The starting design is an 83-residue helical minibinder that rests its second and third helices against holo-[acyl-carrier-protein] synthase from Bacillota. All structures and binding effects here are predictions, not measurements, and may be mistaken.

Target sequence: MIEGIGLDIIELRRIDRLRKKQTRFAERILTERELEIFNDLSDRRQTEFLAGRFAVKEAFSKAKGTGIGKDLSFTDIEVLRAETGQPTITLPLDYQSSSFVSISHSEDYAVAQVVLMKKIEN

Starting binder: GVEDLDAAGRREFIRDARRILVRYEELIEANPGDEEVLDEAADAGEEILARARRSDSPEFRAIVTRIVSRFLQEVLHSYFSNR

This is the structural model for those sequences.
Amino acid sequence: MIEGIGLDIIELRRIDRLRKKQTRFAERILTERELEIFNDLSDRRQTEFLAGRFAVKEAFSKAKGTGIGKDLSFTDIEVLRAETGQPTITLPLDYQSSSFVSISHSEDYAVAQVVLMKKIEN
Amino acid sequence: GVEDLDAAGRREFIRDARRILVRYEELIEANPGDEEVLDEAADAGEEILARARRSDSPEFRAIVTRIVSRFLQEVLHSYFSNR
Repeated sequence: MIEGIGLDIIELRRIDRLRKKQTRFAERILTERELEIFNDLSDRRQTEFLAGRFAVKEAFSKAKGTGIGKDLSFTDIEVLRAETGQPTITLPLDYQSSSFVSISHSEDYAVAQVVLMKKIEN
Repeated sequence: GVEDLDAAGRREFIRDARRILVRYEELIEANPGDEEVLDEAADAGEEILARARRSDSPEFRAIVTRIVSRFLQEVLHSYFSNR
């Protein structure tokens, strides 16, 4: 049963400008493990990766109904690729098996959708 | 420098930092969508963090980091909130 849905769209150019202007911009969005991946990417791929993760984390916060703020920051949410290549939420742990993530981008935008499901309890 | 502050000096630093950040929060509210204001707010927060990191007090660094990180998250969100 779907508990919540979130969608976000972000302009790549804005992410690119901000990450290059502010030295610690990426660190405010990405977890340590995400930063490790980010740092190994080419310049263009860094902007795409960061925009995608920003969009997923915004979408996640919308799906929860809380938004980013007092009780949820960007670095509380982690998105890593599974062995299949599928993006998955790995933090918070509560959502690891009860969420679905899709990320897409065009030349100018990144778009992400997050679907949160009710946890399966035994 | 900040590395030489005693407990009273560290409390004063935190109070002054909070005052600076509140001032920027007011400027952001008064100027929605103004990227120059947001850039200045981010720079102010980063400067406060950089200064606090020079202290050898882990408790002080943790307090300042918490305050400023929350502020910078709000600034970050403000860059994109009118889409």

Binder helix 2 pairs Glu35, Asp39 and Glu46 with a basic stretch of the target: Arg14, Arg17, Lys21, Arg24 and Arg28. Helix 3 sets Leu76 and Phe80 into a hydrophobic patch around target Phe25 and Phe54, while binder His77 hydrogen-bonds to target Glu58. Every substitution is made in the parent, the best binder so far.

Round 1 combines p.Glu35Tyr, p.Glu46Trp and p.Tyr79Trp. The glutamates form salt bridges with target arginines, and Tyr79 contacts target Arg14, Leu18 and Gln22. The variant ranks lower. It has no reliable pose, perhaps because it trades complementary charges for bulk.

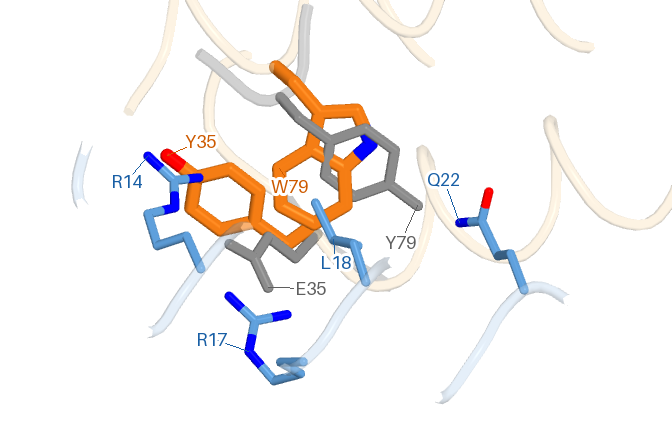
Substitutions p.Tyr79Trp and p.Glu35Tyr are overlaid on the parent's pose, with old side chains gray, new ones orange, and target Arg14, Arg17, Leu18 and Gln22 blue. The close-ups each come from a single predicted structure, whose polar contacts are dashed; the text follows the consensus of the predictions, so the two can differ.

Round 2 makes p.Glu35Pro, p.Glu46Asp and p.Phe80Met, altering the same glutamates and the ring that touches target Ile10, Ile15 and Phe54. This is computed to be strongly unfavorable, and the binder's placement becomes uncertain. Proline may distort helix 2, but the three effects cannot be separated.

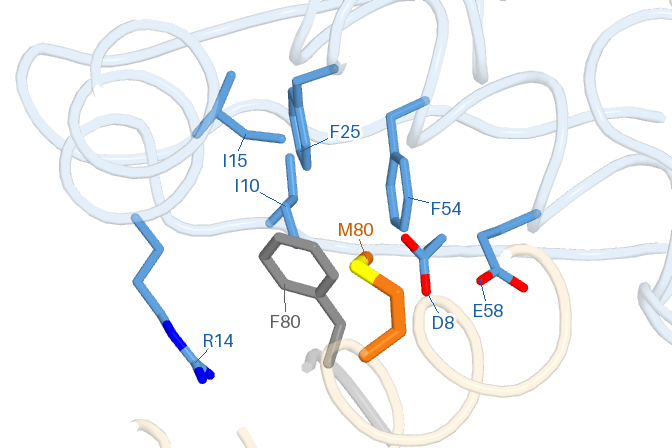
On the parent's pose, p.Phe80Met appears among target Ile10, Ile15, Phe25 and Phe54.

Round 3 tests p.Phe71His, at a helix 3 position without steady target contact. It ranks far lower, with no dependable pose. Interface contacts do not explain this; the phenylalanine may support the binder's own fold.

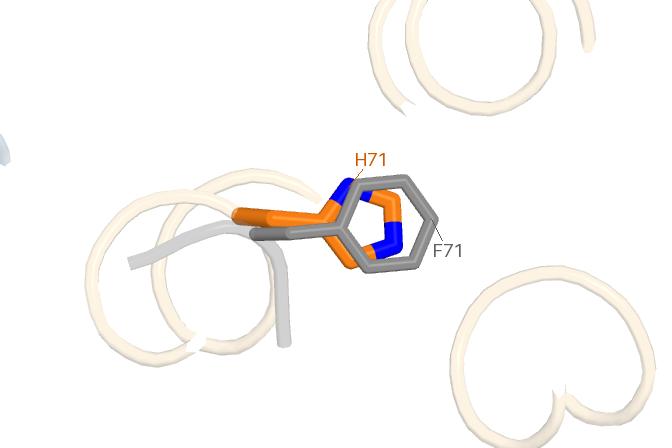
Substitution p.Phe71His has no target residue close enough to draw.

In round 4, p.Tyr79Thr replaces a side chain that lies against target Leu18 and hydrogen-bonds to Gln22. The change is computed to be unfavorable. No clear pose emerges, and threonine is probably too short to cover that leucine.

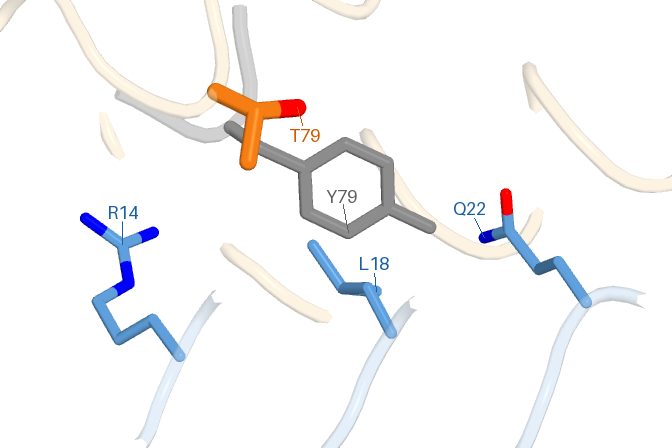
Target Arg14, Leu18 and Gln22 are shown with p.Tyr79Thr.

Round 5 brings p.Asp43Asn, p.Pro58Glu and p.Leu76Phe. Only Leu76 has steady target contacts, with Phe25, Arg28, Ile29, Phe54 and Phe74. The variant ranks higher and becomes the parent. Phe76 sits against target Gln22, Phe25 and Arg28, and Asn43 takes over from binder Tyr79 in hydrogen-bonding to that glutamine. Binder Glu46 loses its salt bridge to target Arg24. Aromatic packing and the new hydrogen bond may both help, though neither is isolated.

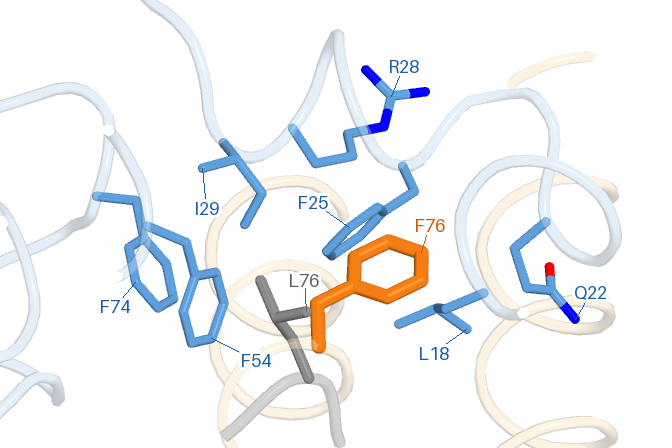
Substitution p.Leu76Phe is drawn with target residues including Gln22, Phe25 and Arg28.

Round 6 introduces p.Arg70Val, where the arginine only grazes target Lys70. The result ranks lower. Valine packs against that lysine, but binder Phe80 loses contact with target Phe25. A beta-branched residue may shift or strain helix 3.

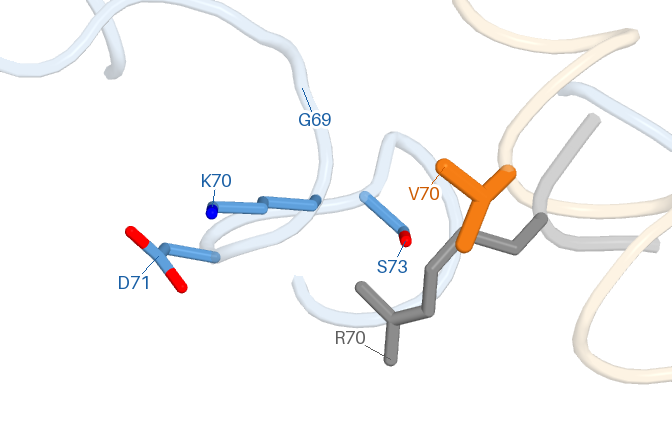
Target Gly69, Lys70, Asp71 and Ser73 accompany p.Arg70Val.

Round 7 makes p.Glu46Tyr. The glutamate lies against target Arg24 and pairs with target Arg28. Tyrosine is computed to be highly unfavorable and leaves the pose unresolved, plausibly because a neutral ring cannot replace the salt bridge.

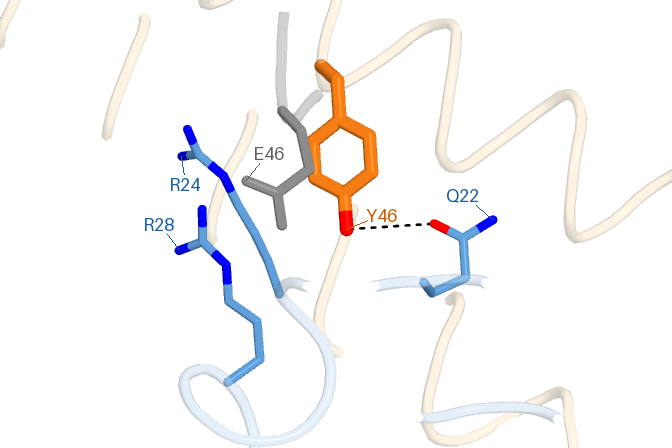
Substitution p.Glu46Tyr is shown beside target Gln22, Arg24 and Arg28.

Round 8 groups p.Gln73Glu, p.Glu74Asp and p.Phe76Glu. Gln73 touches target Ser73, Glu74 brushes target Ile68 and Gly69, and Phe76 meets target Gln22, Phe25 and Arg28. The trio ranks far lower and cannot be placed reliably. Putting a carboxylate into the hydrophobic patch is one likely cost.

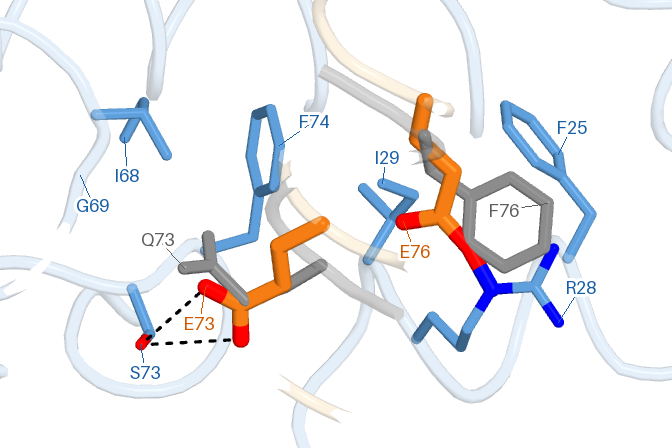
Substitutions p.Phe76Glu and p.Gln73Glu appear with target Phe25, Arg28, Ile68 and Ser73.

In round 9, p.Glu46Gln puts an amide in place of the acid paired with target Arg28. It ranks far below the parent, without a trustworthy pose. Because glutamine is nearly the same size, the negative charge appears to be what matters.

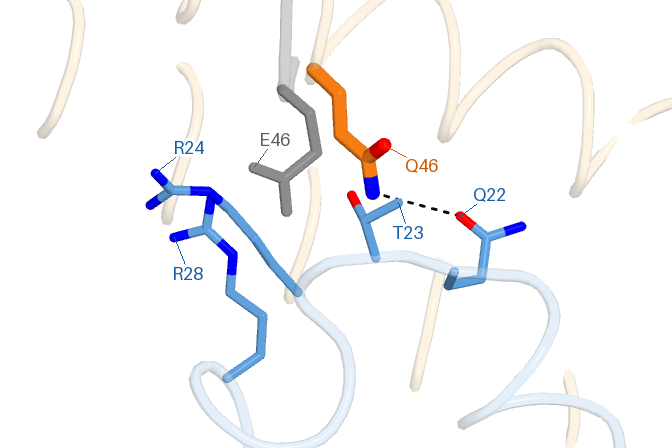
Target Gln22, Thr23, Arg24 and Arg28 are drawn around p.Glu46Gln.

Round 10 combines p.Leu49Asn, p.Leu72Ile and p.Phe76Ile. All three original residues touch target Arg28, Leu49 only faintly. The combination is computed to be unfavorable. Those contacts persist, but Ile76 exchanges target Gln22 for Ile29 and Phe54, resembling the earlier leucine, and binder Asn43 loses its hydrogen bond. Disengaging from target Gln22 may account for the drop.

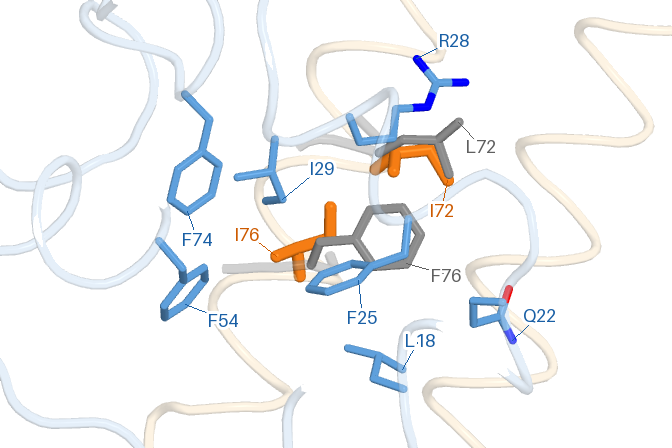
Substitutions p.Phe76Ile and p.Leu72Ile are shown with target Gln22, Phe25, Arg28, Ile29 and Phe54.

Round 11 tests p.Ala42Arg, where alanine just reaches target Gln22. The variant ranks much lower. Its pose is uncertain; a long cation probably fits poorly so close to the target's basic stretch.

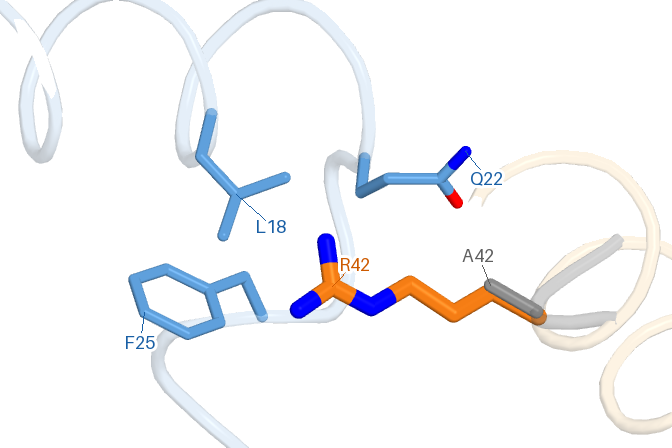
Overlaid on the parent's pose, p.Ala42Arg appears with target Leu18, Gln22 and Phe25.

In round 12, p.Gln73Asn shortens the side chain resting on target Ser73. This is computed to be favorable and is carried forward. Asn73 packs against target Ile68, Ser73 and Phe74, hydrogen-bonding to the serine and to the Phe74 backbone. The shorter amide seems to suit this loop well enough to offset binder Phe80 losing contact with target Phe25.

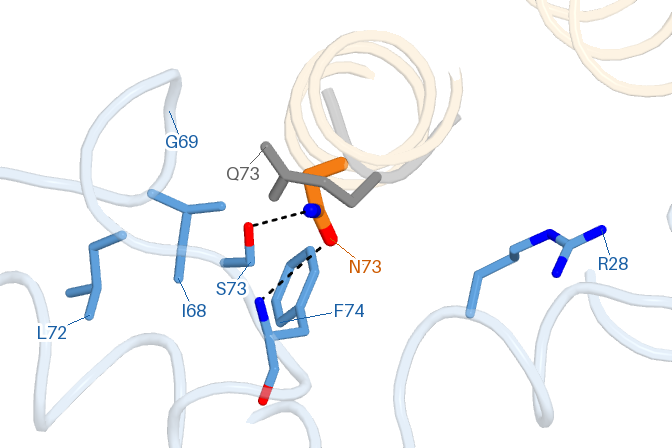
Substitution p.Gln73Asn is drawn with target Ile68, Gly69, Ser73 and Phe74.

Round 13 makes p.Glu25Ser, p.Glu46Asp and p.Leu49Ile. Glu25 has no steady target partner, Glu46 engages target Arg24 and Arg28, and Leu49 skims the latter. The set ranks far lower. All three positions keep much the same contacts, including the salt bridge, so these leave the decline unexplained.

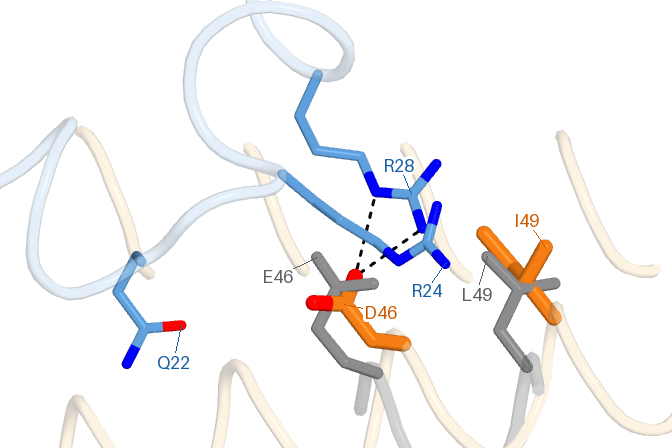
Target Gln22, Arg24 and Arg28 are shown with p.Glu46Asp and p.Leu49Ile.

Round 14 joins p.Ser69Thr, p.Arg70Gly and p.Glu74Ile. Ser69 makes no lasting target contact, while Arg70 and Glu74 lightly touch the target loop at Lys70. The variant ranks higher, and all three substitutions are kept. Ile74 packs against target Lys70, whereas Thr69 and Gly70 only graze the loop. Binder Glu25 gains a salt bridge to that lysine, and Asn73 gains a hydrogen bond to the backbone of target Gly69. Removing the arginine may let the lysine settle against the binder, but no single substitution can take the credit.

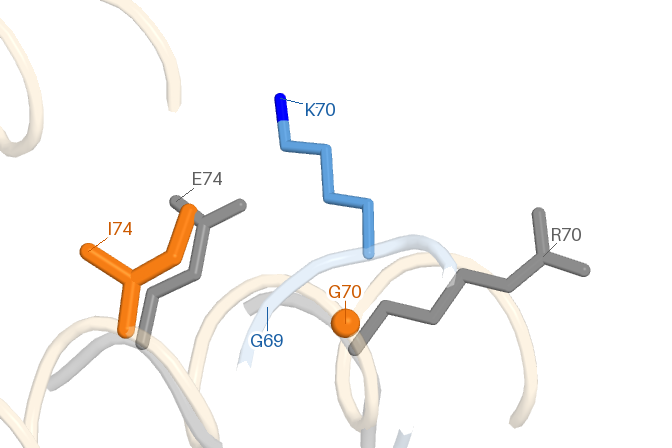
Substitutions p.Glu74Ile and p.Arg70Gly appear beside target Gly69 and Lys70.

Round 15 applies p.Ala42Glu, p.Asn73Phe and p.Ile74Glu. Ala42 now packs against target Gln22, Asn73 hydrogen-bonds to target Gly69 and Ser73, and Ile74 rests on target Lys70. Together they are computed to be very unfavorable, and no convincing pose remains. Phenylalanine cannot make the amide's hydrogen bonds, and Glu42 may crowd the interface.

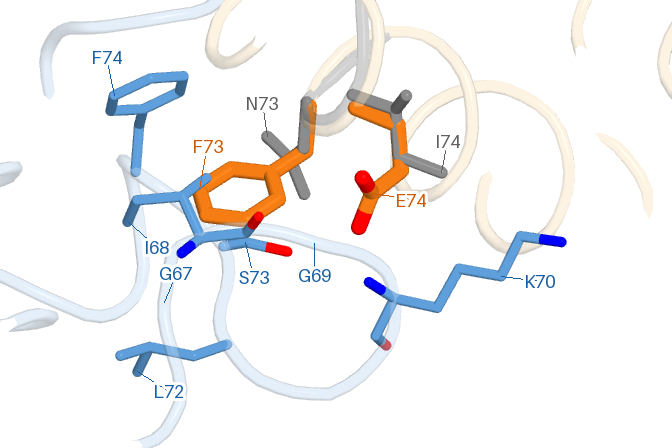
On the parent's pose, p.Asn73Phe and p.Ile74Glu are drawn with target Ile68, Gly69, Lys70 and Ser73.

Round 16 makes p.Glu26Ala, p.Glu58Ala and p.Glu59Arg, at binder positions lacking steady target contacts. The variant ranks about level with the parent, which is retained. The new residues also stay clear of the target, which probably explains the tolerance.

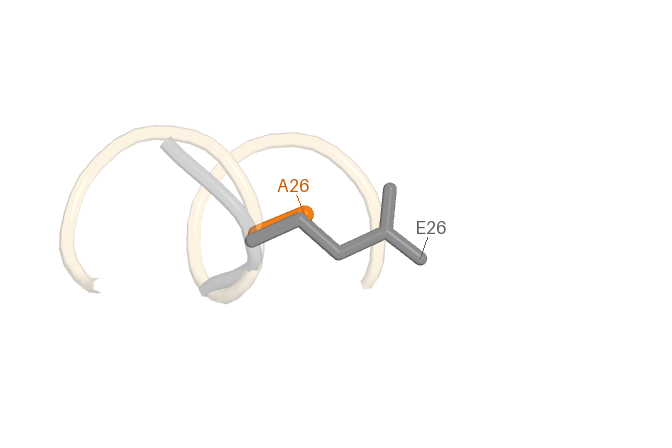
Substitution p.Glu26Ala is shown with no target residue near enough to include.

In round 17, p.Phe80Val removes the ring touching target Ile10, Arg14, Ile15, Leu18 and Phe54. It ranks lower. Valine keeps the isoleucines and Phe54 but misses Arg14 and Leu18. Although binder Glu35 and Phe76 respectively pick up those two target residues, the smaller side chain likely underfills the patch.

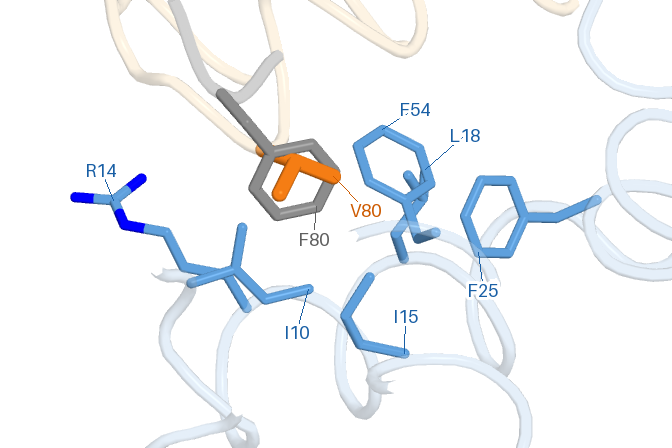
Target Ile10, Arg14, Ile15, Leu18, Phe25 and Phe54 surround p.Phe80Val.

The best design overall comes from round 14 and carries p.Asp43Asn, p.Pro58Glu, p.Ser69Thr, p.Arg70Gly, p.Gln73Asn, p.Glu74Ile and p.Leu76Phe. It ranks far higher than the start, and its interface is predicted with confidence.

Final binder: GVEDLDAAGRREFIRDARRILVRYEELIEANPGDEEVLDEAANAGEEILARARRSDSEEFRAIVTRIVTGFLNIVFHSYFSNR

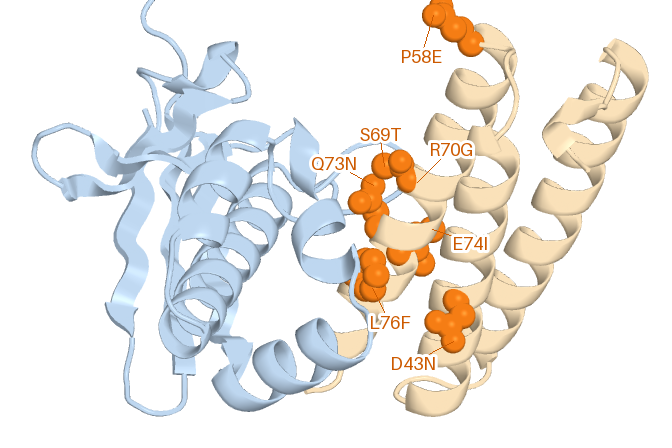
The final complex shows the target in pale blue and the binder in pale orange, with side chains that differ from the start as orange spheres.

Against this target, the predictions favor aromatic side chains on binder helix 3: Phe80 in the hydrophobic patch, Tyr79 over target Leu18 and, on evidence from combined substitutions, Phe76 against target Phe25. On helix 2, they favor acids facing the basic stretch, with the clearest case for Glu46 opposite target Arg28, and a small Ala42 and polar Asn43 beside target Gln22. At the target loop, they favor the short amide of Asn73. Binder Ile74 and Glu25 give target Lys70 a nonpolar surface and a countercharge, though neither they nor Asn43 are tested alone.

The predictions argue against neutralizing binder Glu46, shrinking the interface aromatics, or placing a large charged residue at position 42 or valine at 70. They also favor keeping Phe71, even though it makes no steady contact with the target.